Nanobody mutations at the surface of a Nitrosotenuis Fido domain protein

The target is a Fido domain-containing protein from Nitrosotenuis. Its binding site is mostly helical, with one patch running from a loop into a helix and another along a later helix. The binder is a 112-residue nanobody. All structures and binding changes are computed, and none is confirmed by measurement.

Target: MQEIRYIDRQRIIDINKKIIRLWNARHTDRLESVNVGTDRIDGVLQIVVSAGNDLPFENMIIEKAAYLVGGLAWAQAFSGGNKRTAVLSCSLFLSQNGHRLNIPDDENPQLRQLLYDIQEERSEINRQIIEKIILYITKHISVV

Starting nanobody: EVQLVESGGGLVQAGGSLRLSCVASGIDVSISIQAWYRQPPGNERDWVATIYRGSFDYADSVKGRFTVSRDNAKNTLYLQMNSLEPEDTATYYCWDKSHKIWGQGTLVTVSS

Backbone model:
Amino acid sequence: MQEIRYIDRQRIIDINKKIIRLWNARHTDRLESVNVGTDRIDGVLQIVVSAGNDLPFENMIIEKAAYLVGGLAWAQAFSGGNKRTAVLSCSLFLSQNGHRLNIPDDENPQLRQLLYDIQEERSEINRQIIEKIILYITKHISVV
Amino acid sequence: EVQLVESGGGLVQAGGSLRLSCVASGIDVSISIQAWYRQPPGNERDWVATIYRGSFDYADSVKGRFTVSRDNAKNTLYLQMNSLEPEDTATYYCWDKSHKIWGQGTLVTVSS
């Protein structure tokens, strides 16, 4: 029996803190603080736990990863670094479940655009965009 | 046991059309991530298109000419190929990523 290794709220917060620390080291005249909407993070994590449980294991992992990255970008629980936090959290989740997300060098405009698009509808997470993120992840993962 | 069987390949004139089928057994294609690949003679296998539920992605070389689709009731993946060019000549394979299984391939030859 295969069990899913989830990322918890504190790990996501720690990722964002590192991102903000790196920003602040480069922009000493424009310091950012870490503000955390923990209820928004918890809501995303509940969606991730519920996602894909009726699917074959490989699909289930990819479905959950897509909701994690898309959900965190959508929820915007932090004052800054939401998209980068979402991507790093997704990479860690996949790594913990035996996969590597191979993002091309530099900015990846395809993934970045999908994360901008998912933020446009504020009432709910757009399932069609989640499916496009699933196709993106599928194209860019390998088994470790 | 899971099995994928491609069909519909053949000889076609440039500018023509061809429809490939991939019939699956032992799986529910409606929940699978499935793709078409092609292997030109003497070359590596190249990605063509992917389908998952209601979403699609295509290689740049086939956008606007090829359409991937699926009939869940028939457990069948399709590739509609229009405006065929000699460069489309290849053995076409279906791939089910969810079950990590390939079909046997079907040869498409596009004559000038």

Numbering is sequential along each chain, rather than by an antibody scheme. Mutations are always in the binder, and each candidate is compared with the parent sequence, the best design up to that point.

1. The predicted verdict on R53G, in CDR2, is essentially unchanged binding. Binder Arg53 rests against target Glu131 but lies near the like charge of target Arg127. Glycine removes that repulsion and most of the contact, effects that may cancel. The parent sequence stays.

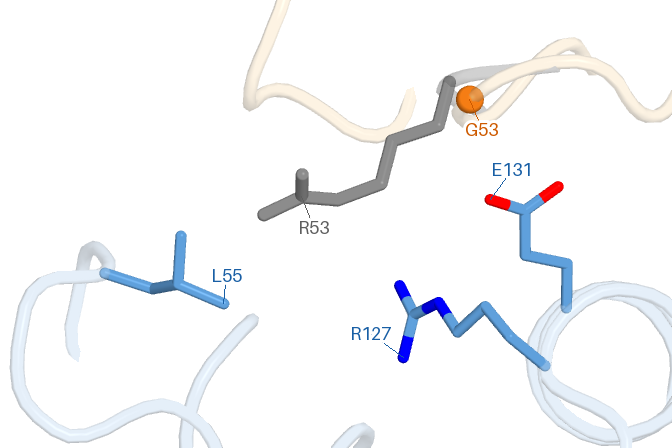
R53G near target Arg127 and Glu131, with the old side chain gray, the new one orange and target residues blue. Here and below, any dashes link polar atoms that lie close in one sampled model; the text goes by what most predictions agree on, which may be fewer bonds.

2. When I31R and Y52F are introduced, the modelled complex is weaker. In CDR1, Ile31 covers target Leu55 and Pro56, while in CDR2, Tyr52 hydrogen-bonds to target Glu63 and touches Ile134. The variant cannot be placed reliably, so its contacts offer no explanation. Neither mutation is kept.

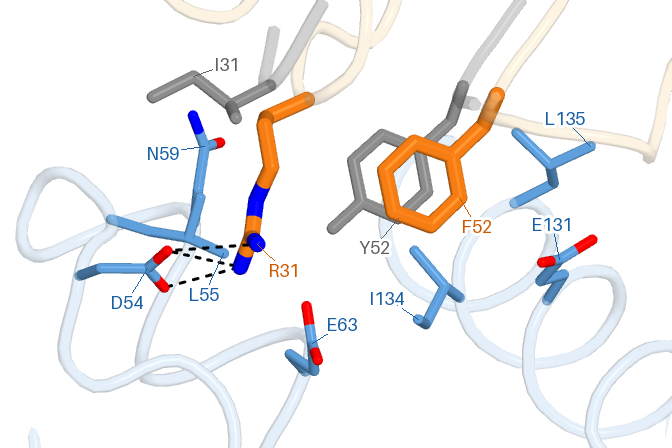
I31R and Y52F with target Leu55, Glu63 and Ile134.

3. Under I31Q, interaction with the target is predicted to be disfavoured. Glutamine retains the backbone hydrogen bond to target Asn59 and the contact with Leu55, but loses Pro56. A polar amide probably covers this nonpolar pair less well, and Ile31 stays.

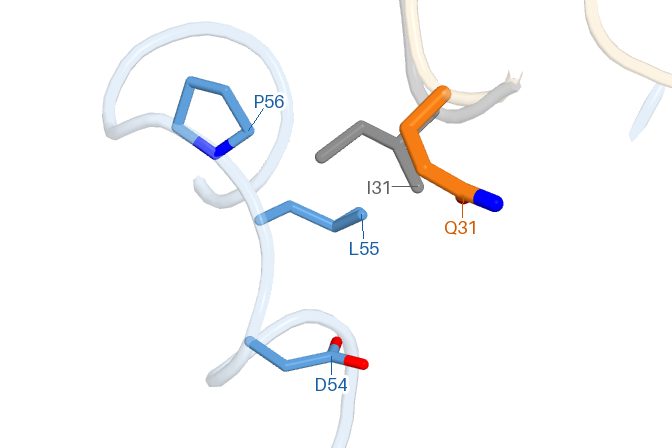
I31Q beside target Leu55 and Pro56.

4. Against the parent sequence, K97N wins on predicted affinity. In CDR3, Lys97 lies against target Thr138, whereas the shorter asparagine hydrogen-bonds to target Asn59 and the backbone of Glu58. Binder Ile33 also gains target Ile62 and Ile134, and binder Lys100 reaches Glu58, suggesting a closer fit overall. K97N is carried forward.

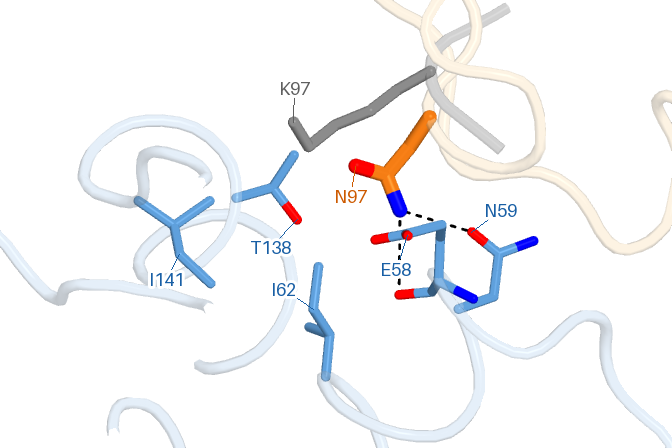
K97N among target Glu58, Asn59 and Thr138.

5. The computed verdict on T50G, in CDR2, is improved binding. Threonine's contact with target Leu135 nearly disappears, but binder Tyr52 now meets Leu135 and Glu131, and binder Asn97 meets target Thr138. Removing the side chain may let its neighbours settle onto the helix. T50G joins the parent sequence.

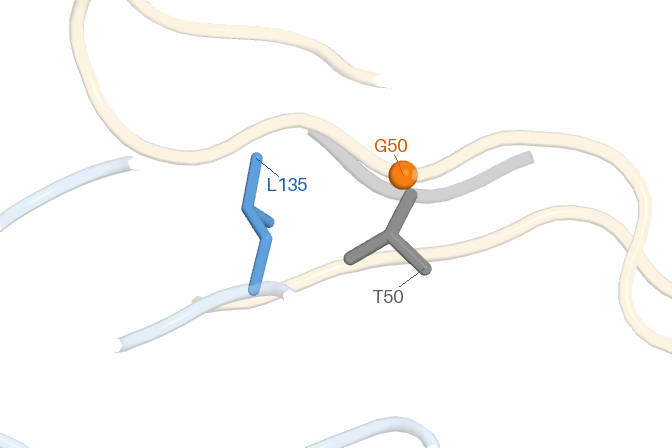
T50G opposite target Leu135.

6. When I33Q and N97Q are introduced, the predicted complex is far weaker. Ile33, in CDR1, contacts target Asn59, Ile62, Ile134 and Thr138; glutamine keeps only Asn59 and Ile134. The longer amide at binder position 97 still touches Thr138 but loses its hydrogen bond to Asn59. Either loss could matter, and both mutations are dropped.

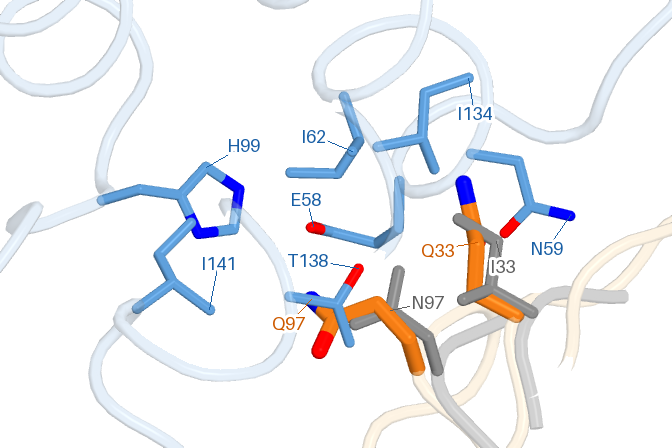
I33Q and N97Q with target Asn59, Ile62, Ile134 and Thr138.

7. Under I33D, modelled interaction is strongly disfavoured. No dependable binding geometry emerges, so the new contacts are unknown. Burying a carboxylate between target Ile62 and Ile134, where isoleucine sits, would plausibly be costly. Ile33 stays.

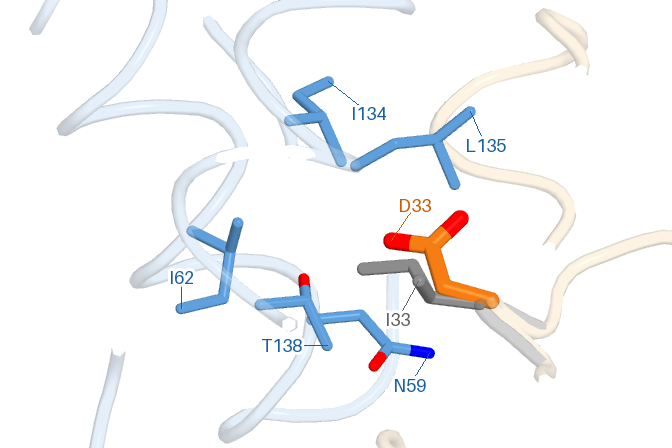
I33D laid onto the parent's pose, near target Ile62 and Ile134.

8. Against the parent sequence, the variant with I31L and S55A loses on predicted affinity. Leucine keeps target Leu55 but misses Pro56. In CDR2, alanine gives up serine's hydrogen bond to target Glu131 and rests against Glu131 and Lys132. Binder Asp57 also loses its salt bridge to target Lys139. This candidate alone cannot separate the two mutations, and neither is kept.

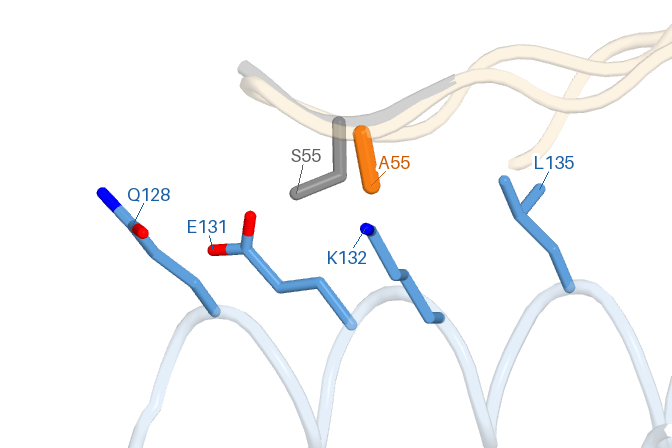
S55A with target Glu131 and Lys132.

9. The predicted verdict on I33H is greatly reduced binding. Histidine touches the same four target residues as isoleucine, but binder Asn97, Ser98 and Lys100 lose contacts with target Asn59, Pro56 and Glu58, respectively. The flat, polar ring apparently fits poorly and disturbs CDR3. The parent sequence is retained.

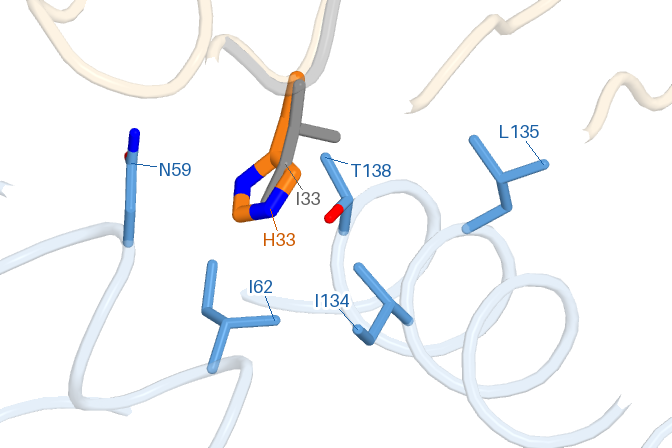
I33H among target Asn59, Ile62, Ile134 and Thr138.

10. When S55A is introduced alone, the modelled complex is about as tight as before. The hydroxyl's bond to target Glu131 goes, but alanine adds contact with Lys132, and the backbone of binder Gly54 bonds to Glu131, perhaps compensating. This points to I31L as the likelier liability in candidate 8. Ser55 stays.

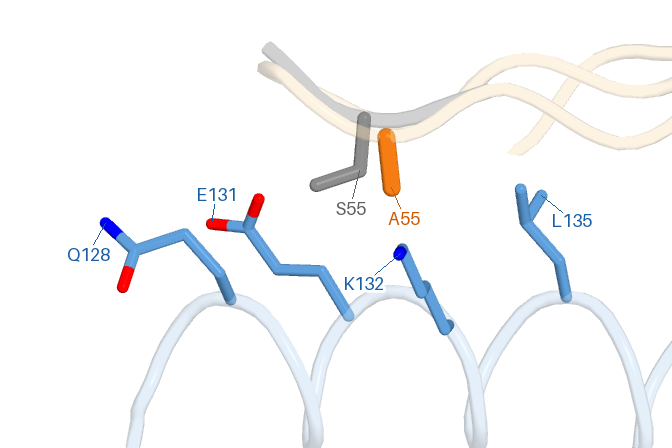
S55A alone beside target Glu131 and Lys132.

11. Under S98A, in CDR3, predicted interaction is essentially unaffected. Alanine loses serine's side-chain hydrogen bond to target Asn59 but preserves the backbone bond and the contact with Pro56. The hydroxyl appears dispensable, though removing it brings no gain, so Ser98 remains.

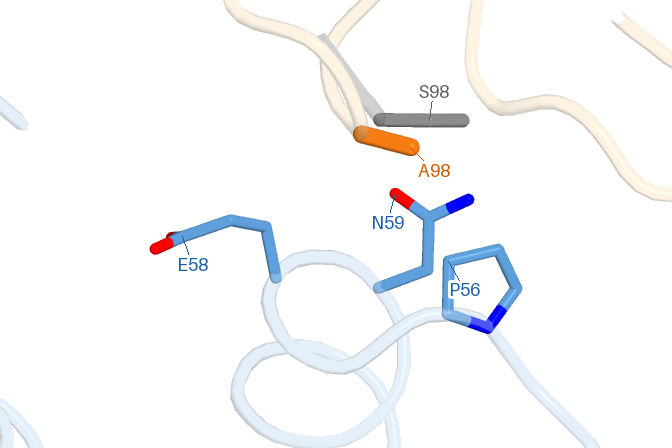
S98A with target Pro56 and Asn59.

12. Against the parent sequence, the variant with Y52F and F56V wins on predicted affinity. Phe52 stays against target Glu131 and Ile134, giving up tyrosine's hydrogen bond to Glu63 and its contact with Leu135. Binder Phe56 only grazes target Lys132 and Leu135, whereas Val56 makes a backbone hydrogen bond to Lys132. CDR2 may sit better on the helix, but neither mutation can be credited separately. Both are carried forward.

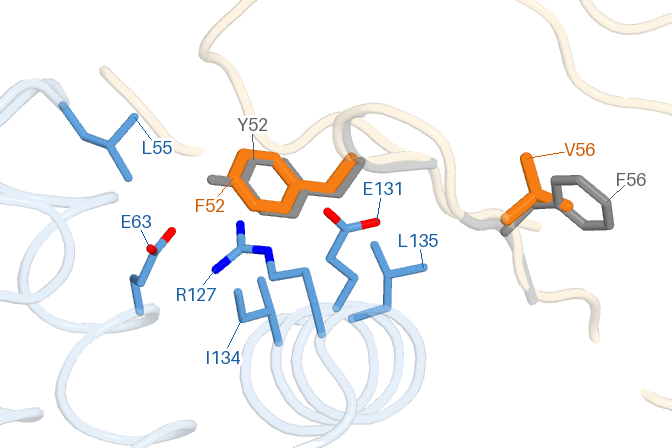
Y52F and F56V near target Glu63, Glu131, Ile134 and Leu135.

13. The computed verdict on I31V is roughly unchanged binding. Valine preserves the contacts with target Leu55 and Pro56 and the backbone bond to Asn59. Like isoleucine, and unlike leucine or glutamine, it branches at the beta carbon, which may help it reach Pro56. The parent sequence keeps Ile31.

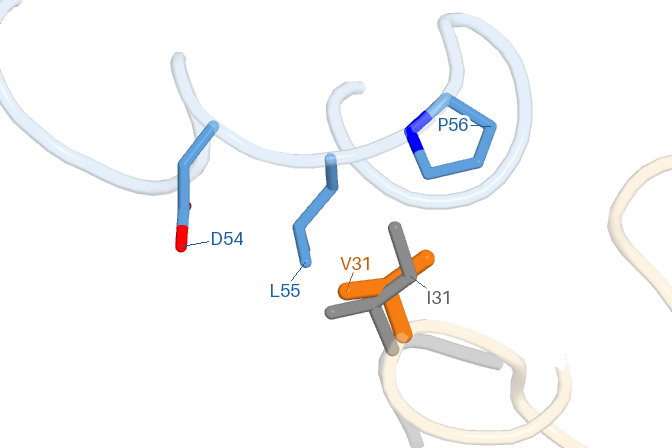
I31V against target Leu55 and Pro56.

14. When S98A is introduced into the updated parent sequence, the predicted complex is again little different. Only the side-chain bond to target Asn59 is lost, while the backbone bond and Pro56 contact persist. Small size seems to suffice here, and the mutation is not adopted.

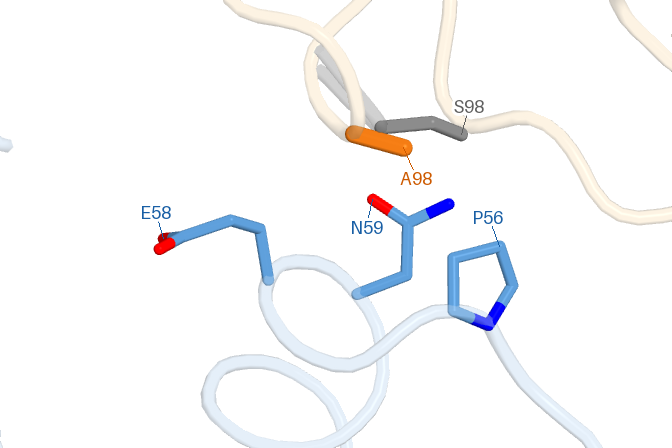
S98A in the updated parent, beside target Pro56 and Asn59.

15. Under G50Y with S55A, predicted interaction is disfavoured. Tyrosine adds contacts with target Leu135, Thr138 and Lys139, while alanine trades hydrogen bonds to target Gln128 and Glu131 for contacts with Lys132 and Leu135. Elsewhere, binder Ile33 loses target Ile62, and binder Val56 and Asn97 each lose a hydrogen bond. Since S55A was neutral in an earlier parent, the likelier cause is the bulky ring holding the surfaces apart. Neither mutation is kept.

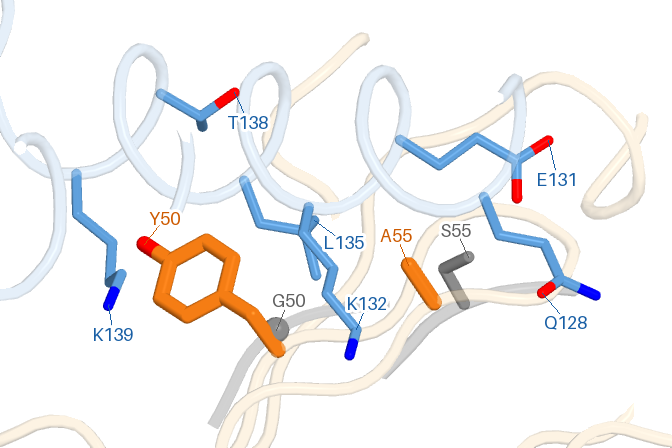
G50Y and S55A along target Gln128, Glu131, Leu135, Thr138 and Lys139.

16. Against the parent sequence, G54R, in CDR2, roughly ties on predicted affinity. Glycine skims target Gln128 and Glu131, and arginine only brushes Glu131, forming no salt bridge. Binder Arg53 gains contact with Glu131, without evident benefit. Position 54 seems peripheral, and glycine stays.

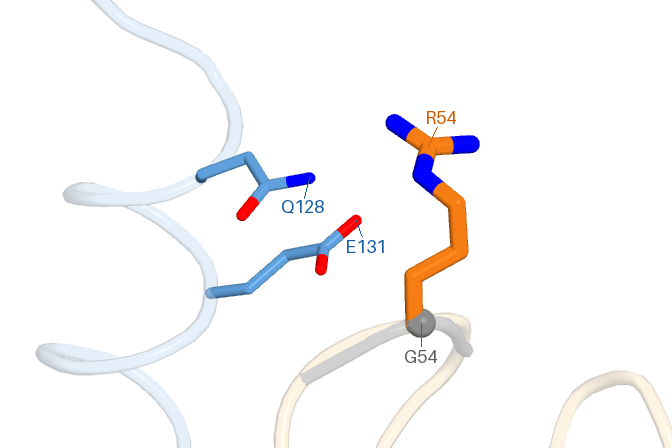
G54R near target Gln128 and Glu131.

17. The modelled verdict on S98F is greatly reduced binding. Phenylalanine lies against target Pro56 and Glu58 but loses both hydrogen bonds to Asn59, including the backbone bond that alanine preserves. Binder Val56 also loses its bond to target Lys132. The ring is probably too large for this close approach, and Ser98 stays.

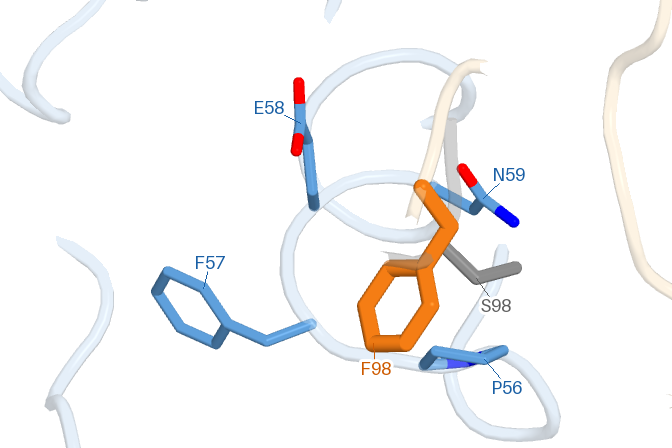
S98F with target Pro56, Glu58 and Asn59.

The best design is candidate 12, carrying T50G, Y52F, F56V and K97N. It is predicted to bind far better than the starting nanobody, and its interface is modelled with confidence.

Final nanobody: EVQLVESGGGLVQAGGSLRLSCVASGIDVSISIQAWYRQPPGNERDWVAGIFRGSVDYADSVKGRFTVSRDNAKNTLYLQMNSLEPEDTATYYCWDNSHKIWGQGTLVTVSS

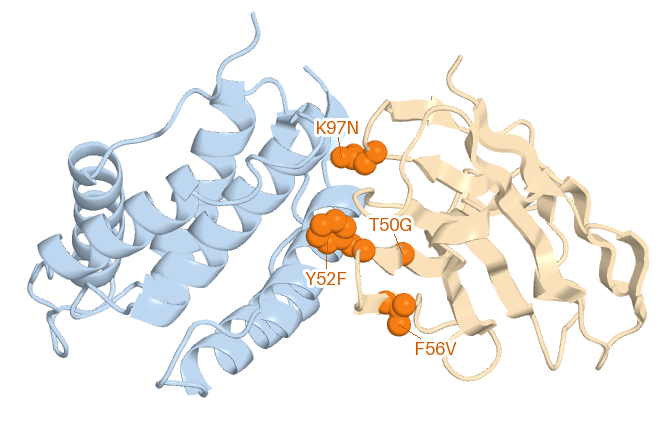
The final complex, with the target pale blue, the binder pale orange and side chains that differ from the start as orange spheres.

The predictions favour a close fit built on two nonpolar CDR1 contacts. Binder position 33 prefers isoleucine, spanning target Ile62 and Ile134, and position 31 takes isoleucine or valine against target Leu55 and Pro56. Target Asn59 is the main polar anchor, bonding to the side chain of binder Asn97 and the backbones at positions 31 and 98. Position 98 suits a small residue, serine or alanine, and binder Lys100 adds a salt bridge to target Glu58.

Along the later helix, the predictions favour glycine at binder position 50 and the pairing of Phe52, against target Glu131 and Ile134, with Val56, whose backbone bonds to target Lys132. Binder positions 53 to 55 tolerate the single changes tried. They argue against polar or charged side chains at binder positions 31 and 33, probably leucine at 31, and bulky rings at 98 and probably 50, where added contact comes at the expense of existing hydrogen bonds.